Client: The target is a ribosomal protein S18 acetylase RimI-like enzyme: MIRVFNDDDIFDMTRIWNDAVLENNSIPQTETMSEQEAMHFFSDQYTAVYEENGKIAGLYILHPNNIGHCGHIANATYVVDKKMRGRHIGEQLVNDCLVQAKELGYSILQFNAVVCENVHAVHLYERLGFVNLGRIPGGYRNKEGDHDIYVMYQVL

The starting design is a 68-residue minibinder: MRYKKPLPEEEYEENARFYEQNRDTLPPKMQEIFEALLRGDFESEEQYRAARQAARAQRRAARLYGAQ

The two are predicted to dock like this:
Amino acid sequence: MIRVFNDDDIFDMTRIWNDAVLENNSIPQTETMSEQEAMHFFSDQYTAVYEENGKIAGLYILHPNNIGHCGHIANATYVVDKKMRGRHIGEQLVNDCLVQAKELGYSILQFNAVVCENVHAVHLYERLGFVNLGRIPGGYRNKEGDHDIYVMYQVL
Amino acid sequence: MRYKKPLPEEEYEENARFYEQNRDTLPPKMQEIFEALLRGDFESEEQYRAARQAARAQRRAARLYGAQ
């Protein structure tokens, strides 16, 4: 089930997040977090977890994409435990996030940097109703070089 | 059954200041969330936790992007 995280989830959440940072192929963050840093980071955003049989298998963060006159546009990041991939957990996180973004009063959910090589994520987002606005060459830089990104959005 | 819980004092003051400065650009549902946080009155503990996080996300975004 998907629910807002609580303090007892922080160990699993930190591990899942840090593993994604270390893969350095999907999310933009380059530095791992301690559990104390993660507690502040996740507490300062709308953060939900996927829980099954007492185990956290994924999470998302949901927040404004920008401020002021653009503050009705949300952004989100989804992370699934690398050992639990291929079980439709990512799809469930995105669907829950779309519901919660609308409930929080956002009008648009926007992704600023979807790595084009992440074909499964791109196909998932398109299937769930996201529109691909275009390609930015070289927008994601890692040790293997520069990779193109898509900007995508959905009206809520 | 209602869940009535005041925010910690510092968090209350931060939310009140932010809401006063930003009310007119916040979506109506977000306005309701800030007002509920300032009243301390919710439908459930889960709604309370979700509301606090939503407001923190707004304040965090202002810190990150507003300090340009």

How does it sit on the target?

Consultant: Every structure and outcome here is a computed prediction, with no binding measurements behind it. The binder's third helix supplies most of the interface. Its Gln53, Arg56 and Ala57 hydrogen-bond with target Thr47, Ser43 and Asp44, respectively, and its Arg63 forms a salt bridge with that aspartate. Binder Ala50 rests on target Tyr46, Ala61 on target Pro64, and Tyr65 on the target loop from Asn65 to Ile67.

Binder Met30 and Ile33, in the second helix, join Ala54 around target Leu104. Nearby, binder Thr25, Pro27 and Lys29 lie against target Gly68, His72, Glu103 and Gly105.

Client: Taking the best design so far as the parent sequence each time, is the T25E+M30I+Q58M variant a better binder?

Consultant: No, it is predicted to be a much poorer one. In the parent sequence, Thr25 in the first helix rests on target Gly68, Met30 meets target Leu104, and Gln58 only grazes the surface. The variant has no reliable placement on the target, and no single substitution can be blamed.

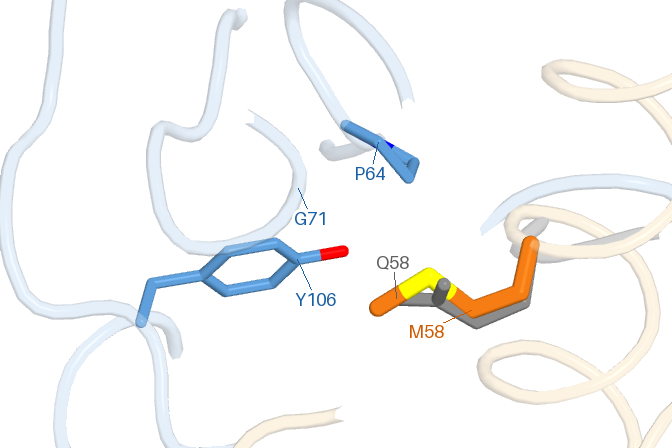
Q58M, with the old side chain in gray, the new one in orange, and target Pro64, Gly71 and Tyr106 in blue. In every panel, a dashed line is a polar contact in that particular model; the text goes by what most predictions agree on, which may be fewer bonds.

Client: Is E46D+R49E+R63Y an improvement over the parent sequence?

Consultant: No, it is a large step backward in predicted binding. Binder Glu46 and Arg49 skim the target near Val4, while Arg63 pairs with target Asp44. No convincing complex emerges. Tyrosine cannot keep that salt bridge, and the third helix becomes more negative beside an acidic residue, so both may contribute.

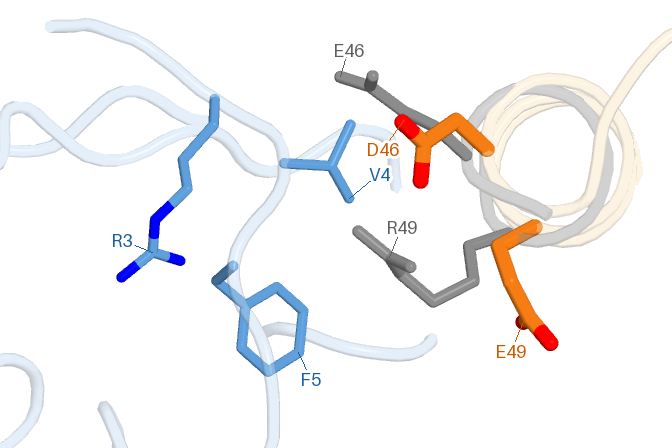
R49E and E46D beside target Arg3, Val4 and Phe5.

Client: Could I33L boost affinity for the target?

Consultant: No, it is expected to reduce binding sharply. Binder Ile33 sits against target Leu104, which the leucine hardly reaches. Binder Lys29 also loses target Glu103, though Gln53 gains target Tyr46. Both side chains are hydrophobic and equal in size, so the position of the branch may be what matters.

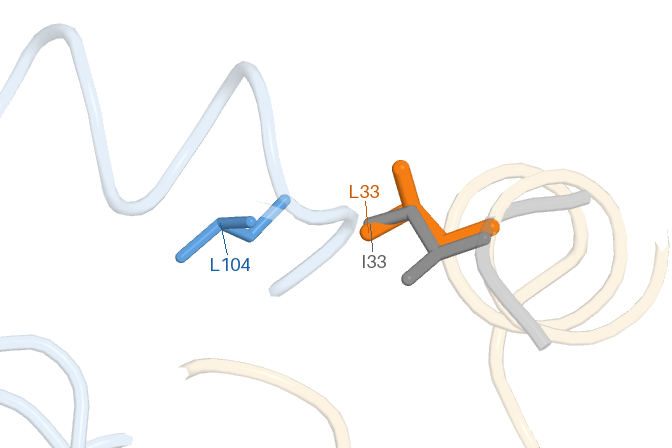
I33L beside target Leu104.

Client: Does Q53D make a better binder?

Consultant: No, a far poorer one in the prediction. Binder Gln53 lies against target Phe5 and Gln45 and hydrogen-bonds to the backbone of target Thr47. With aspartate, the binding position is uncertain. It is shorter, its side chain cannot donate a hydrogen bond, and its charge probably suits this partly aromatic patch badly.

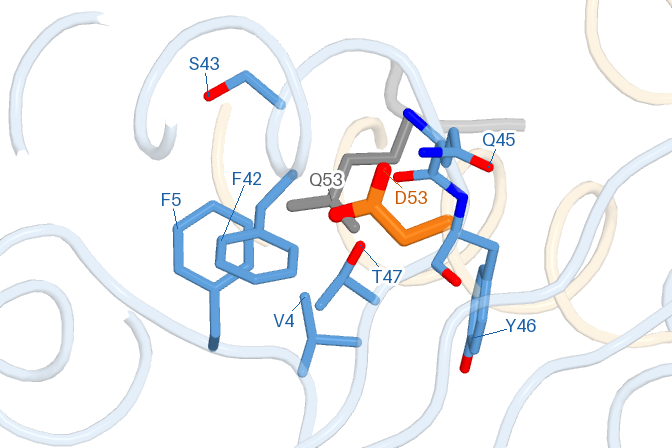
Q53D laid onto the parent's pose, with target Val4, Phe5, Gln45, Tyr46 and Thr47.

Client: Is Q58M alone an improvement?

Consultant: No, predicted binding is on par, so the parent sequence stays. Like glutamine, methionine at this third-helix position only brushes target Pro64 and Tyr106. Binder Met30 shifts from target Leu104 to Tyr106, while binder Pro27 and Lys29 lose target Gly105 and Glu103, respectively. This suggests that the earlier loss with T25E+M30I+Q58M involves at least one of the other substitutions.

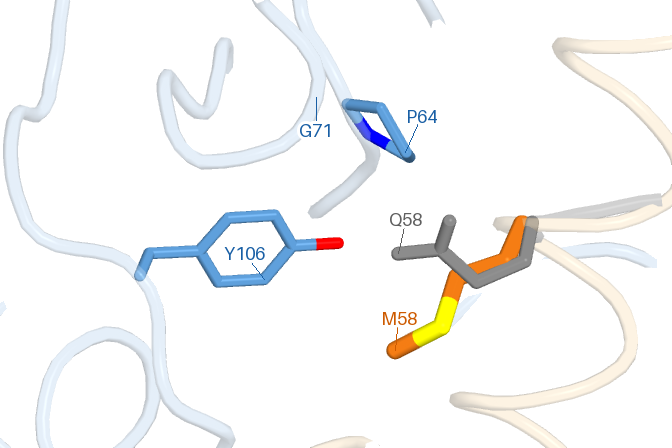
Q58M beside target Pro64, Gly71 and Tyr106.

Client: Could K29Q strengthen binding?

Consultant: No, modelled binding falls steeply. Binder Lys29 lies against target Glu103 and Gly105, and the glutamine variant cannot be placed with confidence. Lysine's positive charge may complement the glutamate, although no salt bridge is modelled there.

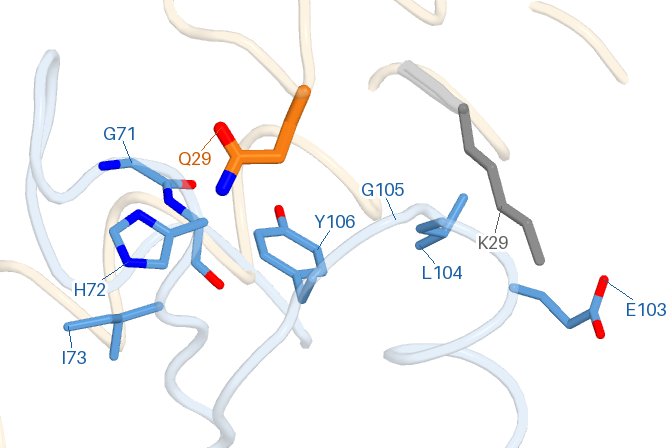
K29Q laid onto the parent's pose, with target His72, Glu103, Leu104 and Gly105.

Client: Is the A57G version a better binder than the parent sequence?

Consultant: Yes, it is predicted to be better, and it becomes the parent sequence. Glycine gives up alanine's contacts with target Gln45 and His63 but keeps the backbone-to-backbone hydrogen bond with target Asp44. Elsewhere, binder Met30 gains target Tyr106, Glu46 gains target Val4, and Arg60 eases off target Gln45. Glycine usually costs helix stability, but removing the methyl may let this helix settle more comfortably against the target backbone.

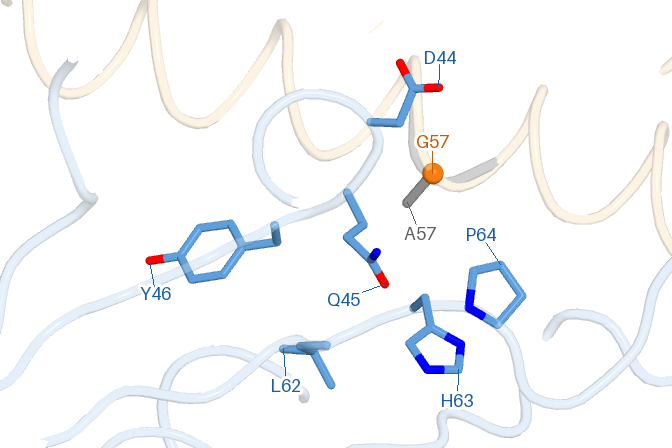
A57G among target Asp44, Gln45, Tyr46, Leu62, His63 and Pro64.

Client: Is R49Q an improvement on that new parent sequence?

Consultant: No, it is a large predicted setback. Binder Arg49 lightly touches target Val4, Phe5 and Asn6. Glutamine makes no lasting contact, and binder Glu46 stops resting against target Val4. These modest changes do not readily explain so large a drop.

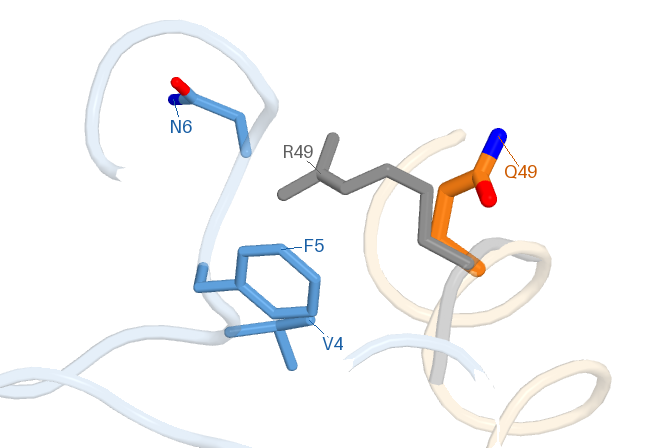
R49Q beside target Val4, Phe5 and Asn6.

Client: Could R60E boost binding?

Consultant: No, it is expected to weaken it greatly. Binder Arg60 hovers by target Phe41, Asp44 and Gln45, and glutamate puts a negative charge close to that aspartate. Binder Arg63 loses its salt bridge, and Tyr65 loses target Asn66. Repulsion is the likely cause, showing how a residue with little direct contact can still matter through charge.

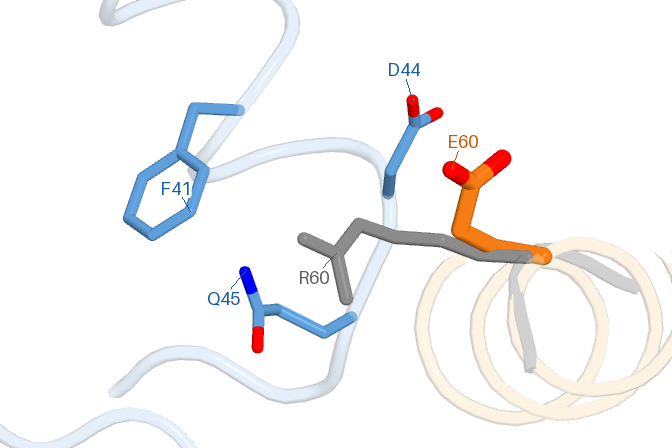
R60E beside target Phe41, Asp44 and Gln45.

Client: Is the A50V variant a better binder?

Consultant: No, the two are predicted to be on par, and Ala50 stays. Valine rests on target Tyr46 just as alanine does, so there appears to be room for a slightly larger nonpolar group. Binder Ile33 and Glu46 lose their packing against target Leu104 and Val4 at no evident net cost, which cautions against explaining other outcomes by those contacts alone.

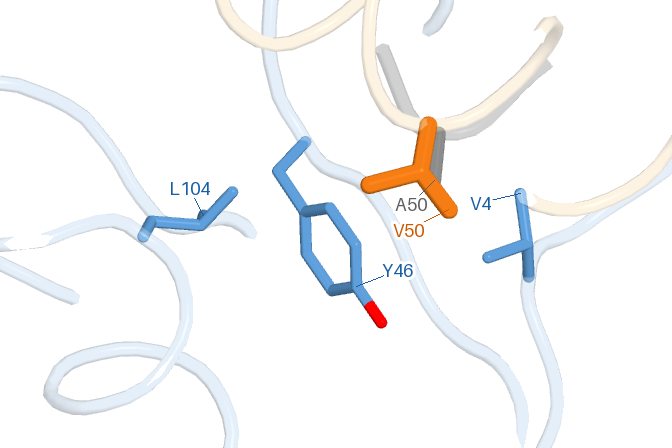
A50V beside target Val4, Tyr46 and Leu104.

Client: Does I33V+E46R+A51F improve on the parent sequence?

Consultant: No, computed binding is much worse. The smaller Val33 scarcely reaches target Leu104. Binder Glu46 touches target Val4 and hydrogen-bonds to its backbone, whereas arginine bonds to the backbone of target Ile2 and lies against target Arg3. Binder position 51 has no stable target contact either way. Looser packing, neighboring positive charges or phenylalanine's bulk could each contribute.

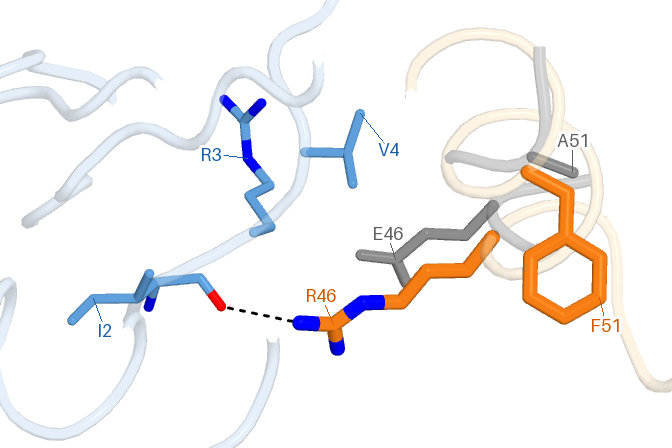
E46R and A51F, with target Ile2, Arg3 and Val4.

Client: Could E46V+A50K+A61S raise affinity?

Consultant: No, predicted affinity drops a long way. Val46 loses the glutamate's hold on target Val4. Lys50 keeps target Tyr46, reaches target Val4 and hydrogen-bonds to target Gln100, while Ser61 stays on target Pro64 and adds a bond to its backbone. The new bonds may not repay the cost of taking polar groups out of water, though the substitutions cannot be separated.

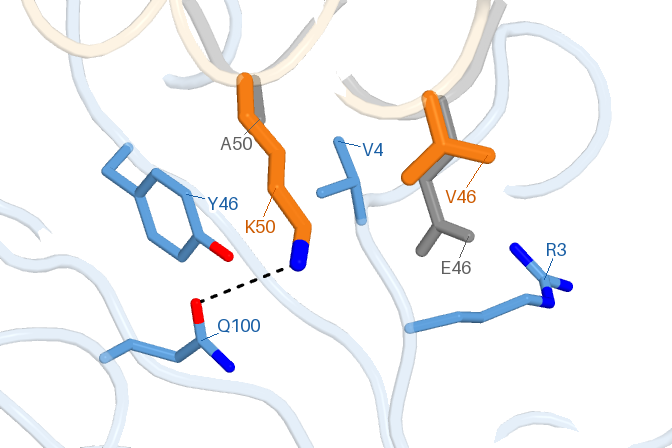
A50K and E46V, with target Arg3, Val4, Tyr46 and Gln100.

Client: Is G57M+R63L+G66N a better binder?

Consultant: No, it is modelled as far poorer, with no dependable binding position. Methionine may crowd the spot where binder Gly57 meets the backbone of target Asp44, and leucine cannot reproduce Arg63's salt bridge. Binder Gly66 only skims target Ile67, but its replacement could also play a part.

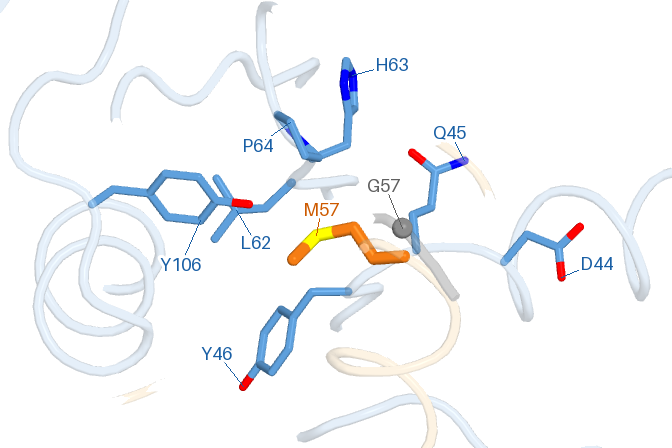
G57M among target Asp44, Gln45, Tyr46, His63, Pro64 and Tyr106.

Client: Is K29A+I33L+R49E an improvement?

Consultant: No, it is a major step backward in the prediction, and the complex is uncertain. Alanine removes most of the side chain that meets target Glu103 and Gly105, I33L alters the fit against target Leu104, and R49E reverses a charge near target Val4. Each position is sensitive to a single substitution, so any could contribute.

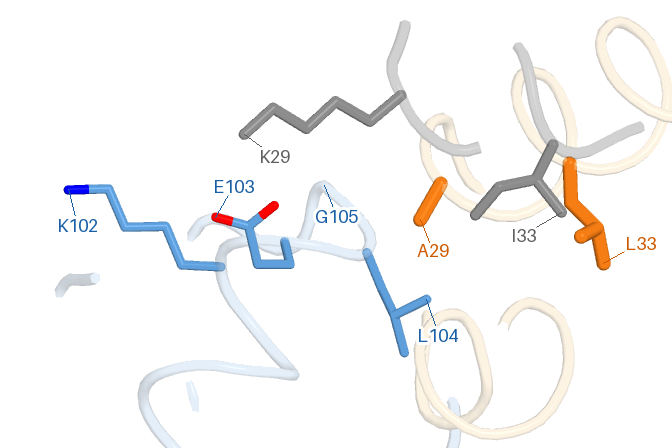
K29A and I33L laid onto the parent's pose, with target Lys102, Glu103, Leu104 and Gly105.

Client: Could M30L boost binding?

Consultant: No, it is expected to reduce it severely. Binder Met30 nestles against target Leu104 and Tyr106, while leucine only grazes them. Binder Ile33 and Glu46 also lose their packing against the target. Methionine's long, flexible chain probably reaches where a branched one cannot.

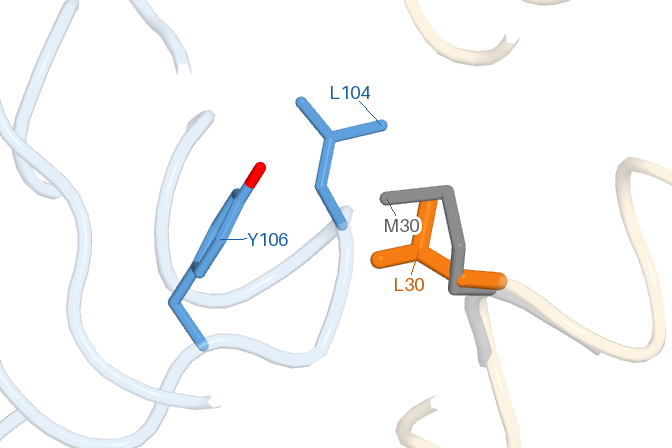
M30L beside target Leu104 and Tyr106.

Client: Does R49M+R56M+R60Q make a better binder?

Consultant: No, a much poorer one by prediction, with no trustworthy placement. Binder Arg56 hydrogen-bonds to the backbone of target Ser43 and lies against target Asp44, while Arg49 and Arg60 touch the target only lightly. Losing that bond and the positive charge around the aspartate is a plausible explanation, though no substitution is isolated.

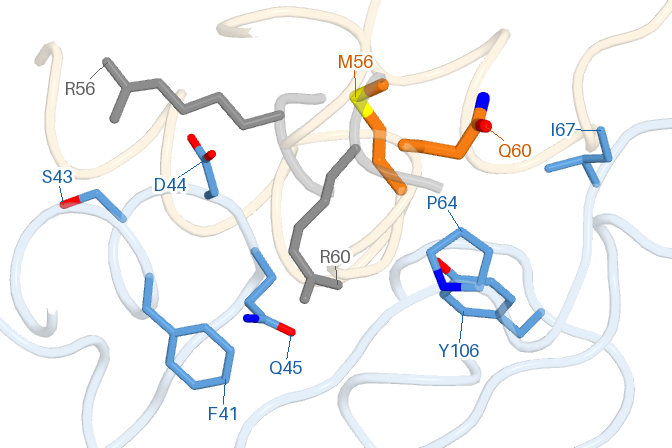
R56M and R60Q laid onto the parent's pose, with target Phe41, Ser43, Asp44 and Gln45.

Client: Is E46D+R49W+Q53Y an improvement?

Consultant: Yes, a predicted improvement, and all three join A57G in the parent sequence. Gln53 touches target Phe5, Gln45 and Tyr46 and bonds to the backbone of target Thr47. Tyr53 instead lies against target Val4, Phe5 and Ser43, with a backbone-to-backbone hydrogen bond to target Tyr46. Neither Asp46 nor Trp49 keeps a stable target contact. The aromatic ring on this partly hydrophobic patch is the likeliest source of the gain, but Q53Y is not assessed alone.

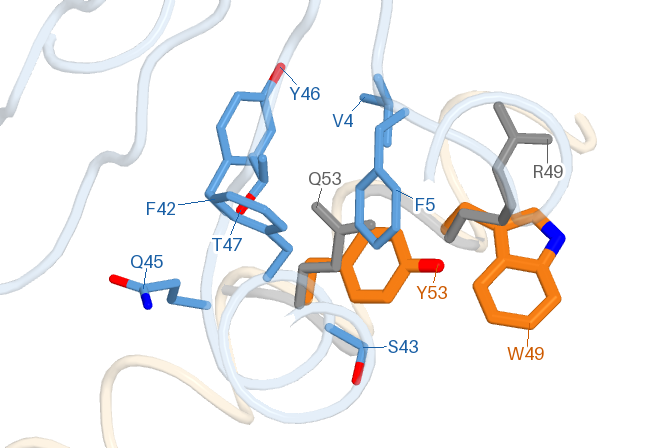
Q53Y and R49W, with target Val4, Phe5, Ser43, Tyr46 and Thr47.

Client: Could I33L boost affinity in this background?

Consultant: No, predicted binding again falls sharply. Binder Ile33 still sits against target Leu104, and the leucine variant has no reliable placement. The same outcome in two backgrounds suggests that isoleucine's shape matters, whether for the interface or for the binder's own fold.

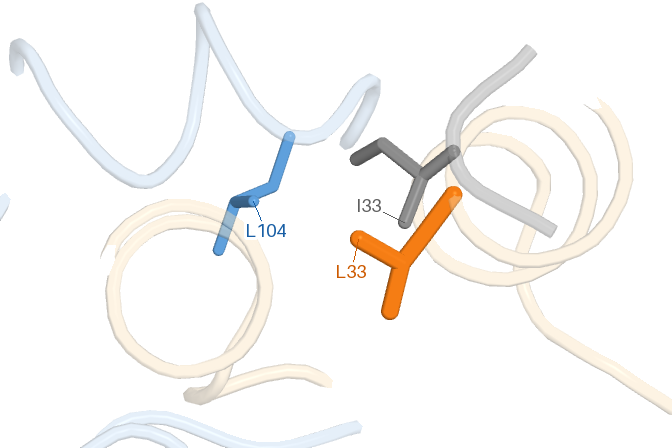
I33L laid onto the parent's pose, with target Leu104.

Client: Which design is best overall?

Consultant: E46D+R49W+Q53Y+A57G has a confidently modelled interface and is predicted to bind far better than the start: MRYKKPLPEEEYEENARFYEQNRDTLPPKMQEIFEALLRGDFESEDQYWAARYAARGQRRAARLYGAQ

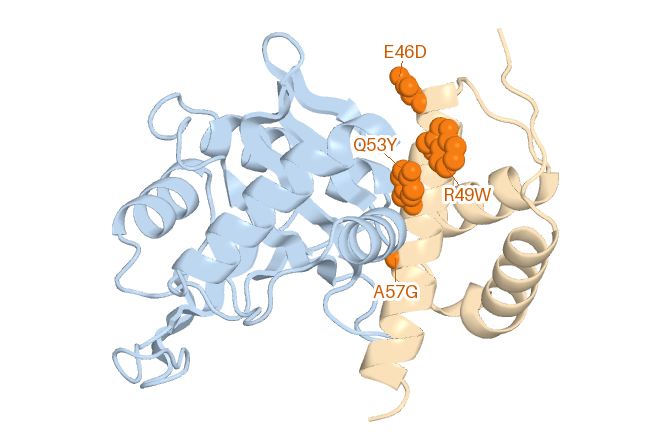
The final complex, with the target in pale blue, the binder in pale orange, and side chains that differ from the start as orange spheres.

Client: So what does this target want from a binder?

Consultant: The predictions favor a helix lying close against target Ser43 to Tyr46, with glycine at binder position 57 and a small nonpolar side chain at 50. They favor tyrosine at 53 over target Val4 and Phe5, at least alongside binder Asp46 and Trp49, and arginines at 56, 60 and 63 around target Asp44. On the second helix, they favor Lys29 beside target Glu103, with Met30 and Ile33 against target Leu104.

They argue against acidic residues at binder positions 53 and 60, against glutamine at 29 or 49 and, less directly, against bulk at 57 or removing the arginines around target Asp44. Hydrophobic side chains should not be treated as interchangeable either, since even leucine at 30 or 33 carries a large predicted cost.